Target, a polyketide cyclase/dehydrase from Thermomonosporaceae: MSRVAVSAQAVSTASAERLFAVLTDWPRHGEWMPFTRAEGGQGVGAELRGWTGIGPVGFLDTMVITEWTPGRRVAVRHTGRLVRGEAYFETAPLPAGGTVVWAERLELPLGPLGRAGWLLIGPLVRALMRLGLRRLARLAERDEGAAPPGRAR

Starting binder, a 93-residue minibinder with four helices: MSPEKEFLLVMLEASEAPDEILDEFESGEPSPETLRRLSRLYRKLAEAAPKVDKDDPEFVEILQEIIESGEGPPGVPARIAEIIKRRVERRRR

This is the structural model for those sequences.
């Protein structure tokens, strides 16, 4: 069984707590991650469901929360047929804001096909994670009042 | 062309897209055209993948060569493209 790791990081002027609050507001997931919707609960043992797709074509990513530290860290186990493995998001304070890290350790299906496939699309996956985290950071910054009420960007 | 080779050509197209996408990601938000390109690639992969016989001996050999090339130095997408082009063009049918 082959496993791969991929991660991305972003810095923000928003606090670690704000980054975590936006990150874990699952219905807002599509505001920062392209092609994706999510829903779920909070706290250890809660289930999450994410849909990644375009129109009727896509896949379901089911998860269970395995770690939950409010304002700091959430970890999950992917429980689906296609996406399996472990992932976490972790925020941390900086003197003037915070950081967020997103890490995945995925189990590749299908032996050689899965491994070869990851070599081909892994860079794209990482690029999309980086884009998502930059969007998450901007979204959190807007919420912390980087601009007067009624205008953000 | 066999379903396995058709799939490899779609994977080749997908392997070439990250360079352009990475450039846009480093300079800001991806354009709507880039997002549509990702959508088309995703659709092509979703259509091609079910037809593949993952146990086809030649296909497995090609996948192993790809895997071995990816354990080396930088330039992995270019090496993968060379492998796919060589294996697909050599057969031609």
């Amino acid at each position: 069984m082959s496993r791969v790791a991929v991660s991305a990081q972003a810095v923000s002027t928003a606090s670690a707590e704000r980054l975590f609050a936006v990150l874990t507001d699952w219905p807002r997931h599509g505001e920062w991650m392209p092609f994706t919707r999510a829903e779920g609960g909070q706290g250890v043992g809660a289930e999450l469901r994410g849909w990644t797709g375009i129109g009727p074509v896509g896949f379901l990513d089911t998860m269970v929360i395995t770690e939950w530290t409010p304002g700091r860290r959430v970890a999950v186990r992917h429980t689906g047929r296609l996406v399996r493995g472990e992932a976490y998001f972790e925020t941390a304070p900086l003197p003037a804001g915070g950081t967020v890290v997103w890490a995945e350790r995925l189990e590749l299906p299908l032996g050689p096909l899965g491994r070869a496939g990851w070599l081909l699309i892994g860079p794209l996956v990482r690029a999309l994670m980086r884009l998502g985290l930059r969007r998450l950071a901007r979204l959190a910054e807007r919420d912390e009042g980087a601009a007067p009420p009624g205008r953000a960007r | 062309m066999s379903p396995e080779k058709e799939f490899l050509l779609v994977m080749l197209e997908a392997s070439e897209a990250p360079d352009e996408i990475l450039d846009e990601f480093e300079s800001g938000e991806p354009s709507p055209e880039t997002l549509r390109r990702l959508s088309r690639l995703y659709r092509k992969l979703a259509e091609a993948a079910p037809k593949v016989d993952k146990d086809d001996p030649e296909f497995v050999e090609i996948l192993q060569e790809i895997i071995e090339s990816g354990e080396g130095p930088p330039g992995v997408p270019a090496r993968i493209a060379e492998i796919i082009k060589r294996r697909v063009e050599r057969r031609r049918r």

The site is a largely hydrophobic helical stretch of the target, from P112 to R138, with several arginines toward its end. Target loop residues F35 and L110 and strand residues I54 and V57 complete it. Nothing here is measured: every structure and outcome is a computed prediction.

## Design 1

The starting binder is the current lead. Its F7 touches target L113, its Y42 touches target V57 and G58, and its R43 has no steady partner. Consider F7Q/Y42F/R43Y. Does it raise, lower, or preserve predicted binding?

Prediction: Lowers it.

The variant cannot be placed reliably on the target, so contacts offer no explanation. Polar glutamine may suit target L113 poorly, but no replacement is tested alone. The lead stays.

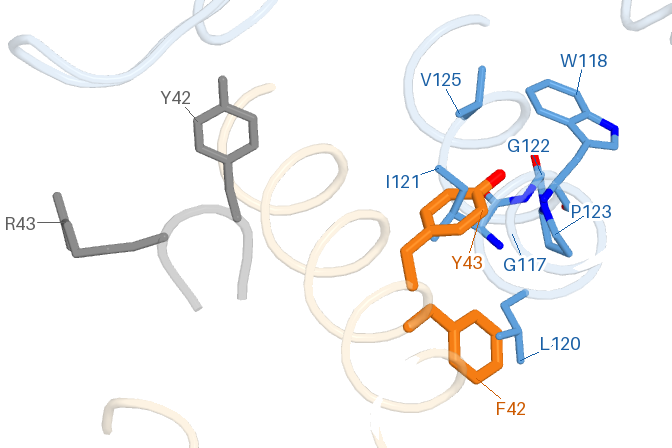
Y42F/R43Y laid onto the starting pose near target W118, L120 and I121, with old side chains gray, new ones orange and target residues blue. Here and below, any dashes link polar atoms that lie close in one sampled model; some don't hold up in repeat predictions, and the text doesn't count them.

## Design 2

P18, in the binder's first helix, rests against target L124. Going by predicted binding, is P18F something you'd regret ordering?

Prediction: No, it improves binding greatly.

The phenylalanine spans target L120, P123 and L124, while binder M11, V76 and P77 gain contacts too. The ring probably buries more hydrophobic surface, and removing proline may also steady the helix. This becomes the current lead.

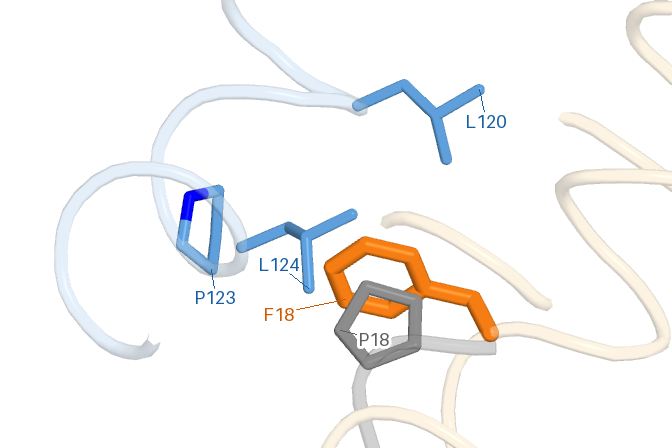
P18F with target L120, P123 and L124.

## Design 3

In the binder's second helix, L38 grazes target L124 and Y42 touches target V57. In its third, I67 meets target P112, R115 and A116. Is L38I/Y42F/I67L expected to outperform the current lead at binding?

Prediction: No, they perform alike.

Binder I38 grazes target L128, F42 meets target I121, L124 and L128, and L67 keeps the same partners. Backbone hydrogen bonds to target R134 disappear, perhaps offsetting the new packing. None of the three is kept.

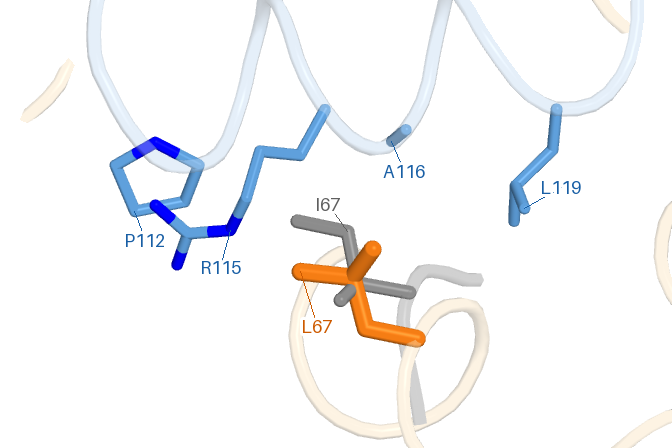
I67L with target P112, R115, A116 and L119.

## Design 4

Binder S39 and Y42 touch target I54 and V57 respectively, while P77, in the fourth helix, touches target L120. Say we engineer S39A/Y42L/P77M into the binder. Gain, loss, or no real change in modelled binding?

Prediction: Gain.

Binder A39 touches target F35 as well as I54, L42 just brushes target I121, and M77 covers target L120 and P123. Alanine and methionine plausibly suit these nonpolar patches, though the credit cannot be divided. All three join the current lead.

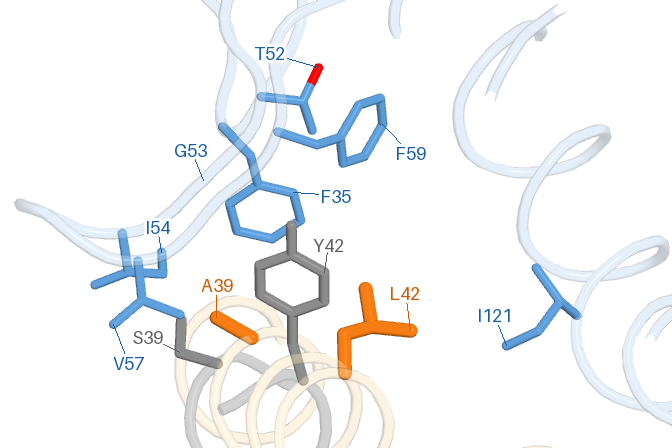
S39A/Y42L with target F35, I54, V57 and I121.

## Design 5

Binder I67 sits against target P112, R115 and A116. Does I67M make this a weaker binder, as computed?

Prediction: Yes, much weaker.

Methionine keeps those partners and adds target L119, so the contacts do not explain the loss. A longer, more flexible chain may fit less well than a compact, branched one. I67 stays.

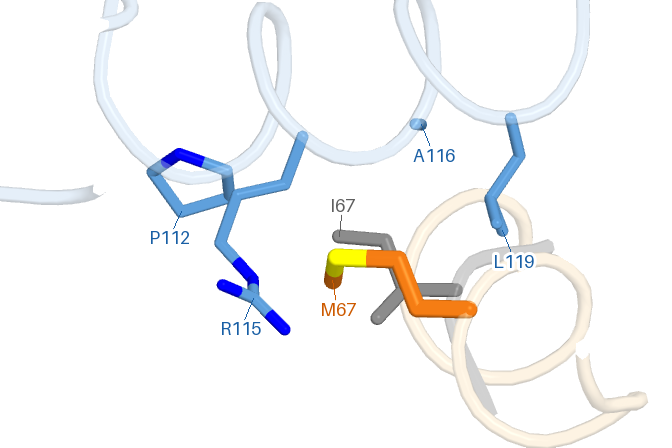
I67M with target P112, R115, A116 and L119.

## Design 6

L22, in the binder's first helix, lies against target P123 and L124. True or false: relative to the current lead, L22M is expected to favor binding.

Prediction: False; binding is about the same.

Methionine meets the same residues, and binder F25 picks up target L124. One hydrophobic chain seems to stand in for another. The lead is unchanged.

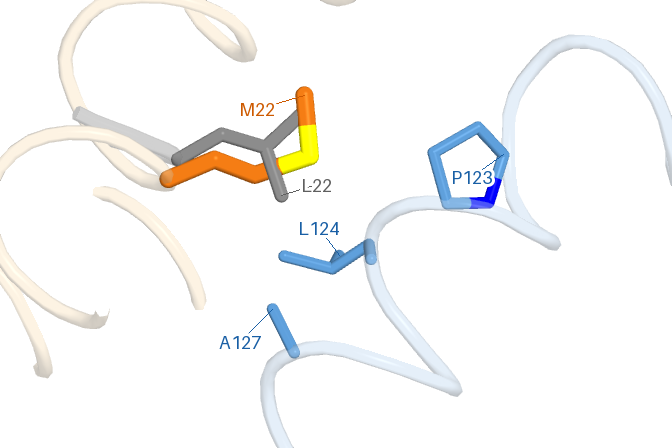
L22M with target P123, L124 and A127.

## Design 7

On the binder's second helix, R43 touches target V57 and E47 only grazes it. Binder I67 meets target P112, R115 and A116. Consider R43Q/E47D/I67Y. Does it raise, lower, or preserve predicted binding?

Prediction: Lowers it sharply.

Binder Q43 still touches target V57, D47 has no stable partner, and Y67 retains only target R115. Contacts with target L119, L120 and R134 are lost elsewhere. Tyrosine may be too bulky here, though the other replacements could contribute. The set is dropped.

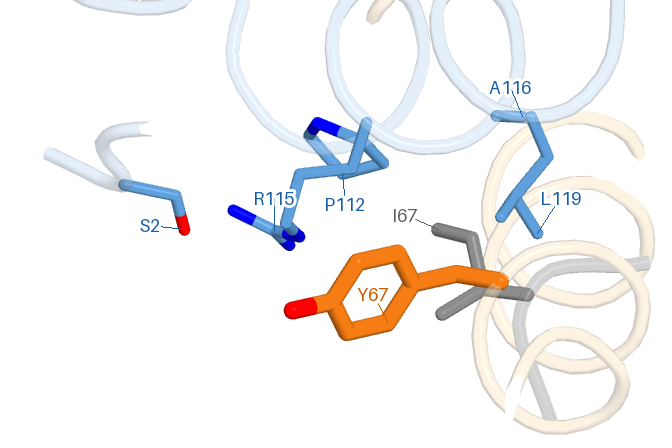
I67Y with target P112, R115, A116 and L119.

## Design 8

The binder's first-helix M11 and A14 both touch target L120, and its I67 meets target P112, R115 and A116. Going by predicted binding, would you regret ordering M11V/A14V/I67L?

Prediction: Probably; binding gets much worse.

No dependable arrangement of the complex emerges. Since design 3 tolerates I67L, suspicion falls on the valines, whose branching near the backbone may strain the helix or crowd target L120. The lead stands.

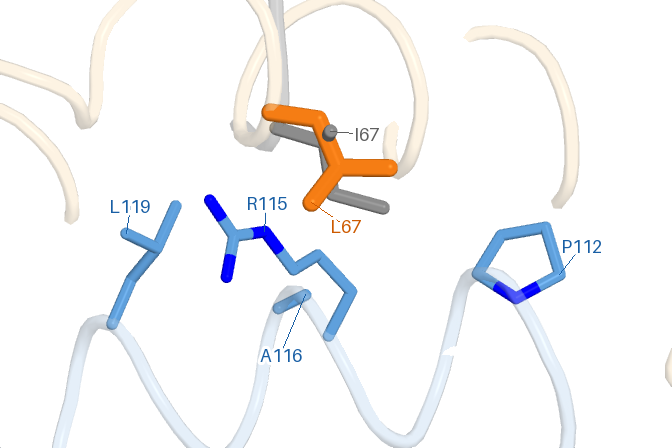
I67L with target P112, R115, A116 and L119.

## Design 9

Binder L38 now nestles among target F35, L124 and L128. Is L38Q expected to outperform the current lead at binding?

Prediction: No, it underperforms by a wide margin.

Glutamine touches target I54 instead, and the binder shifts: its F7 leaves target L113, and its A14 and F18 leave target L120. Burying a polar amide in this hydrophobic cluster is probably too costly. L38 stays.

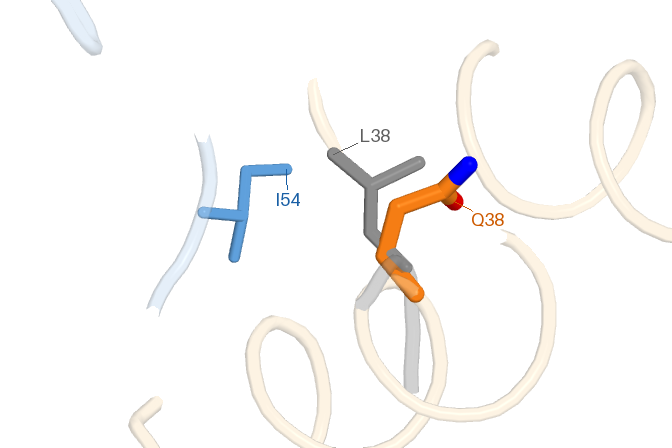
L38Q with target I54, the old binder laid onto the new pose.

## Design 10

Binder L22 touches target P123 and L124, and Q64, in the third helix, touches target P112. Say we engineer in L22I/Q64N. Gain, loss, or no real change in modelled binding?

Prediction: Gain.

Isoleucine keeps both partners and adds target A127, while the shorter asparagine only skims target P112. Isoleucine's shape may fit this helical face better, but neither replacement is isolated. Both enter the current lead.

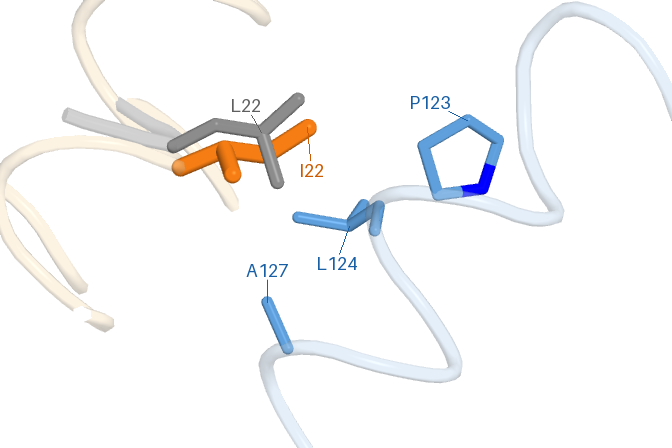
L22I with target P123, L124 and A127.

## Design 11

Binder I67 still contacts target P112, R115 and A116. Does I67V weaken computed binding?

Prediction: No, binding is essentially unchanged.

Valine keeps target R115 and A116 but loses P112, which binder N64 now contacts more fully. A smaller branched chain appears sufficient here. The lead retains I67.

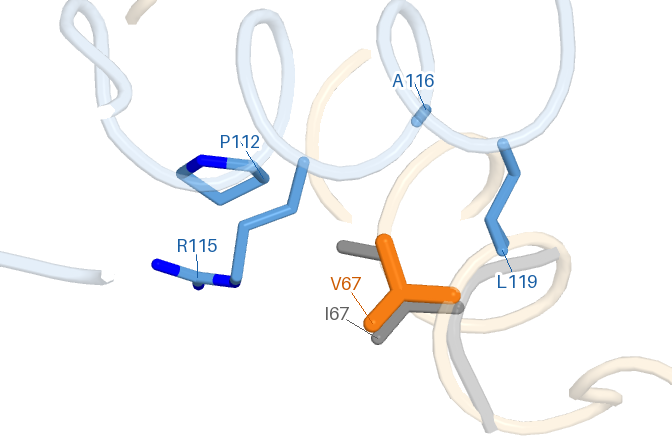
I67V with target P112, R115, A116 and L119.

## Design 12

Binder M77 lies across target L120 and P123. True or false: relative to the current lead, M77R is expected to favor binding.

Prediction: False; it disfavors binding.

Arginine finds no lasting contact with the target. Its charged tip probably prefers water to this nonpolar patch. M77 stays.

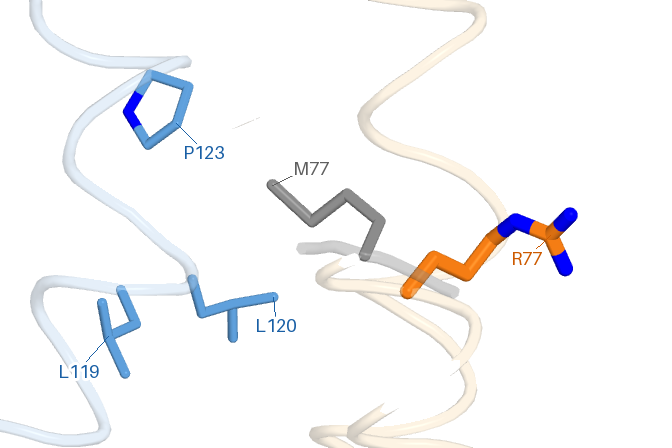
M77R with target L119, L120 and P123.

## Design 13

The binder's loop residue P30 touches target L131, its L38 meets target F35, L124 and L128, and its L42 touches target I54. Consider P30L/L38I/L42F. Does it raise, lower, or preserve predicted binding?

Prediction: Lowers it.

Binder L30 moves to target P34, I38 keeps only target F35, and F42 turns to target I121 and L124. The binder's loop loses its hydrogen bond to target R134 and its salt bridges to target R135 and R138. A disturbed loop or thinner packing at position 38 could be responsible. The lead holds.

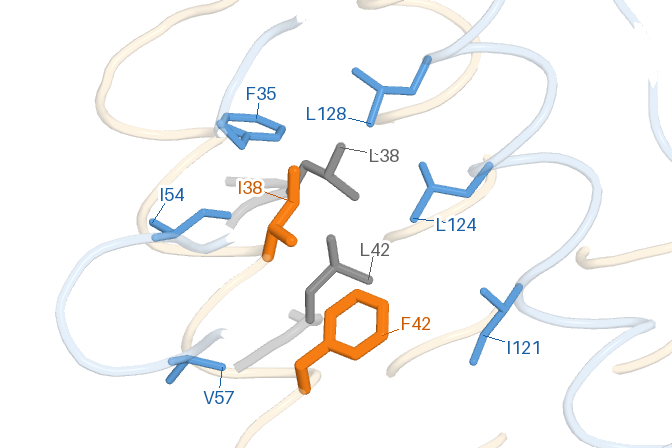
L38I/L42F with target F35, I54, I121, L124 and L128.

## Design 14

E26, in the binder's first helix, leans on target R130 and forms a salt bridge with it. Going by predicted binding, is E26R something you'd regret ordering?

Prediction: Not really; binding is about the same.

Two positive charges now sit close together, so the contacts alone would suggest a loss. Perhaps water screens the pair. E26 is retained.

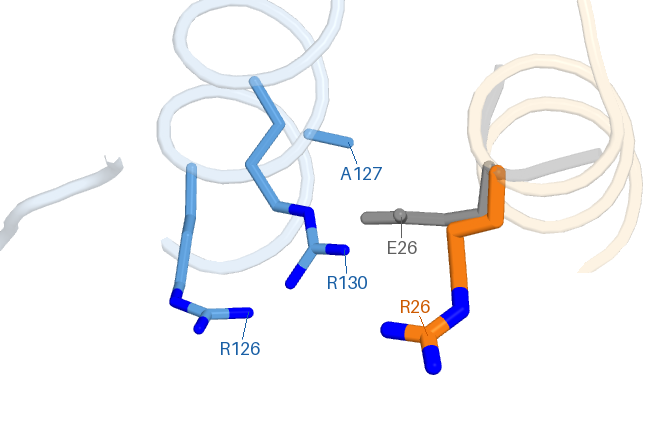
E26R with target R126, A127 and R130.

## Design 15

Binder F7 touches target L113, E29 forms salt bridges with target R135 and R138, and I67 meets target P112, R115 and A116. Is F7M/E29A/I67F expected to outperform the current lead at binding?

Prediction: No, it underperforms.

Binder M7 still reaches target L113, A29 loses the salt bridges, and F67 lies against target R115 and L119. Although binder E26 gains bonds to target R134, the lost charge or the bulky ring may outweigh them. None is kept.

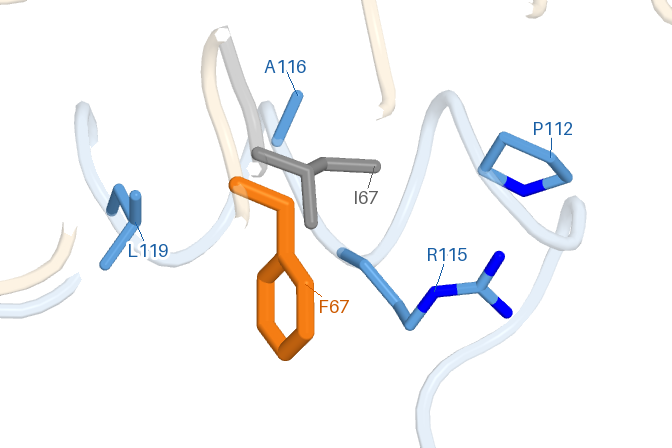
I67F with target P112, R115, A116 and L119.

## What the target wants

The best design overall is design 10, which carries P18F/L22I/S39A/Y42L/Q64N/P77M and is predicted to bind far better than the start, with a confidently modelled interface.

Its sequence: MSPEKEFLLVMLEASEAFDEIIDEFESGEPSPETLRRLARLLRKLAEAAPKVDKDDPEFVEILNEIIESGEGPPGVMARIAEIIKRRVERRRR

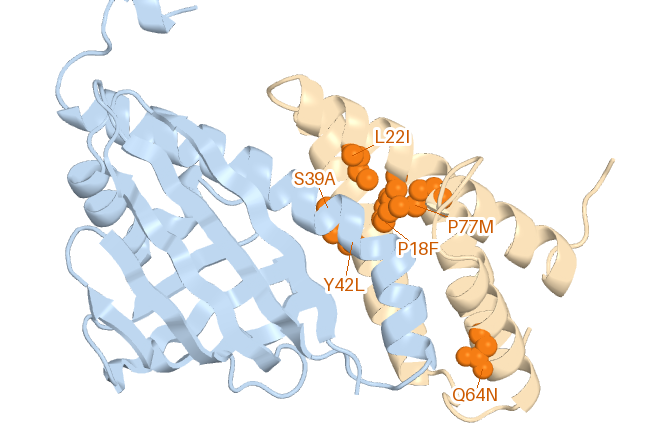
The final complex, with the target pale blue, the binder pale orange and side chains that differ from the start as orange spheres.

The predictions favor hydrophobic cover for the target's helical face from L120 to L128. Single replacements give the clearest support, pointing to phenylalanine at binder position 18, leucine at 38 and a nonpolar chain such as methionine at 77. Binder position 67, facing target R115 and A116, does best with compact, branched isoleucine or valine. Binder I22, A39, L42 and N64 are favored only as parts of combinations.

At the charged end of the site, the predictions lean toward preserving the binder's G28, E29 and P30 loop against target L131, R134, R135 and R138, although that evidence also comes from combinations. The charge at binder position 26 seems to matter little.

They disfavor glutamine at binder position 38, arginine at 77 and methionine at 67. Less certainly, they argue against aromatic rings at 67 and paired valines at 11 and 14. An added contact does not guarantee better predicted binding: the side chain's shape and polarity must also suit the surface it meets.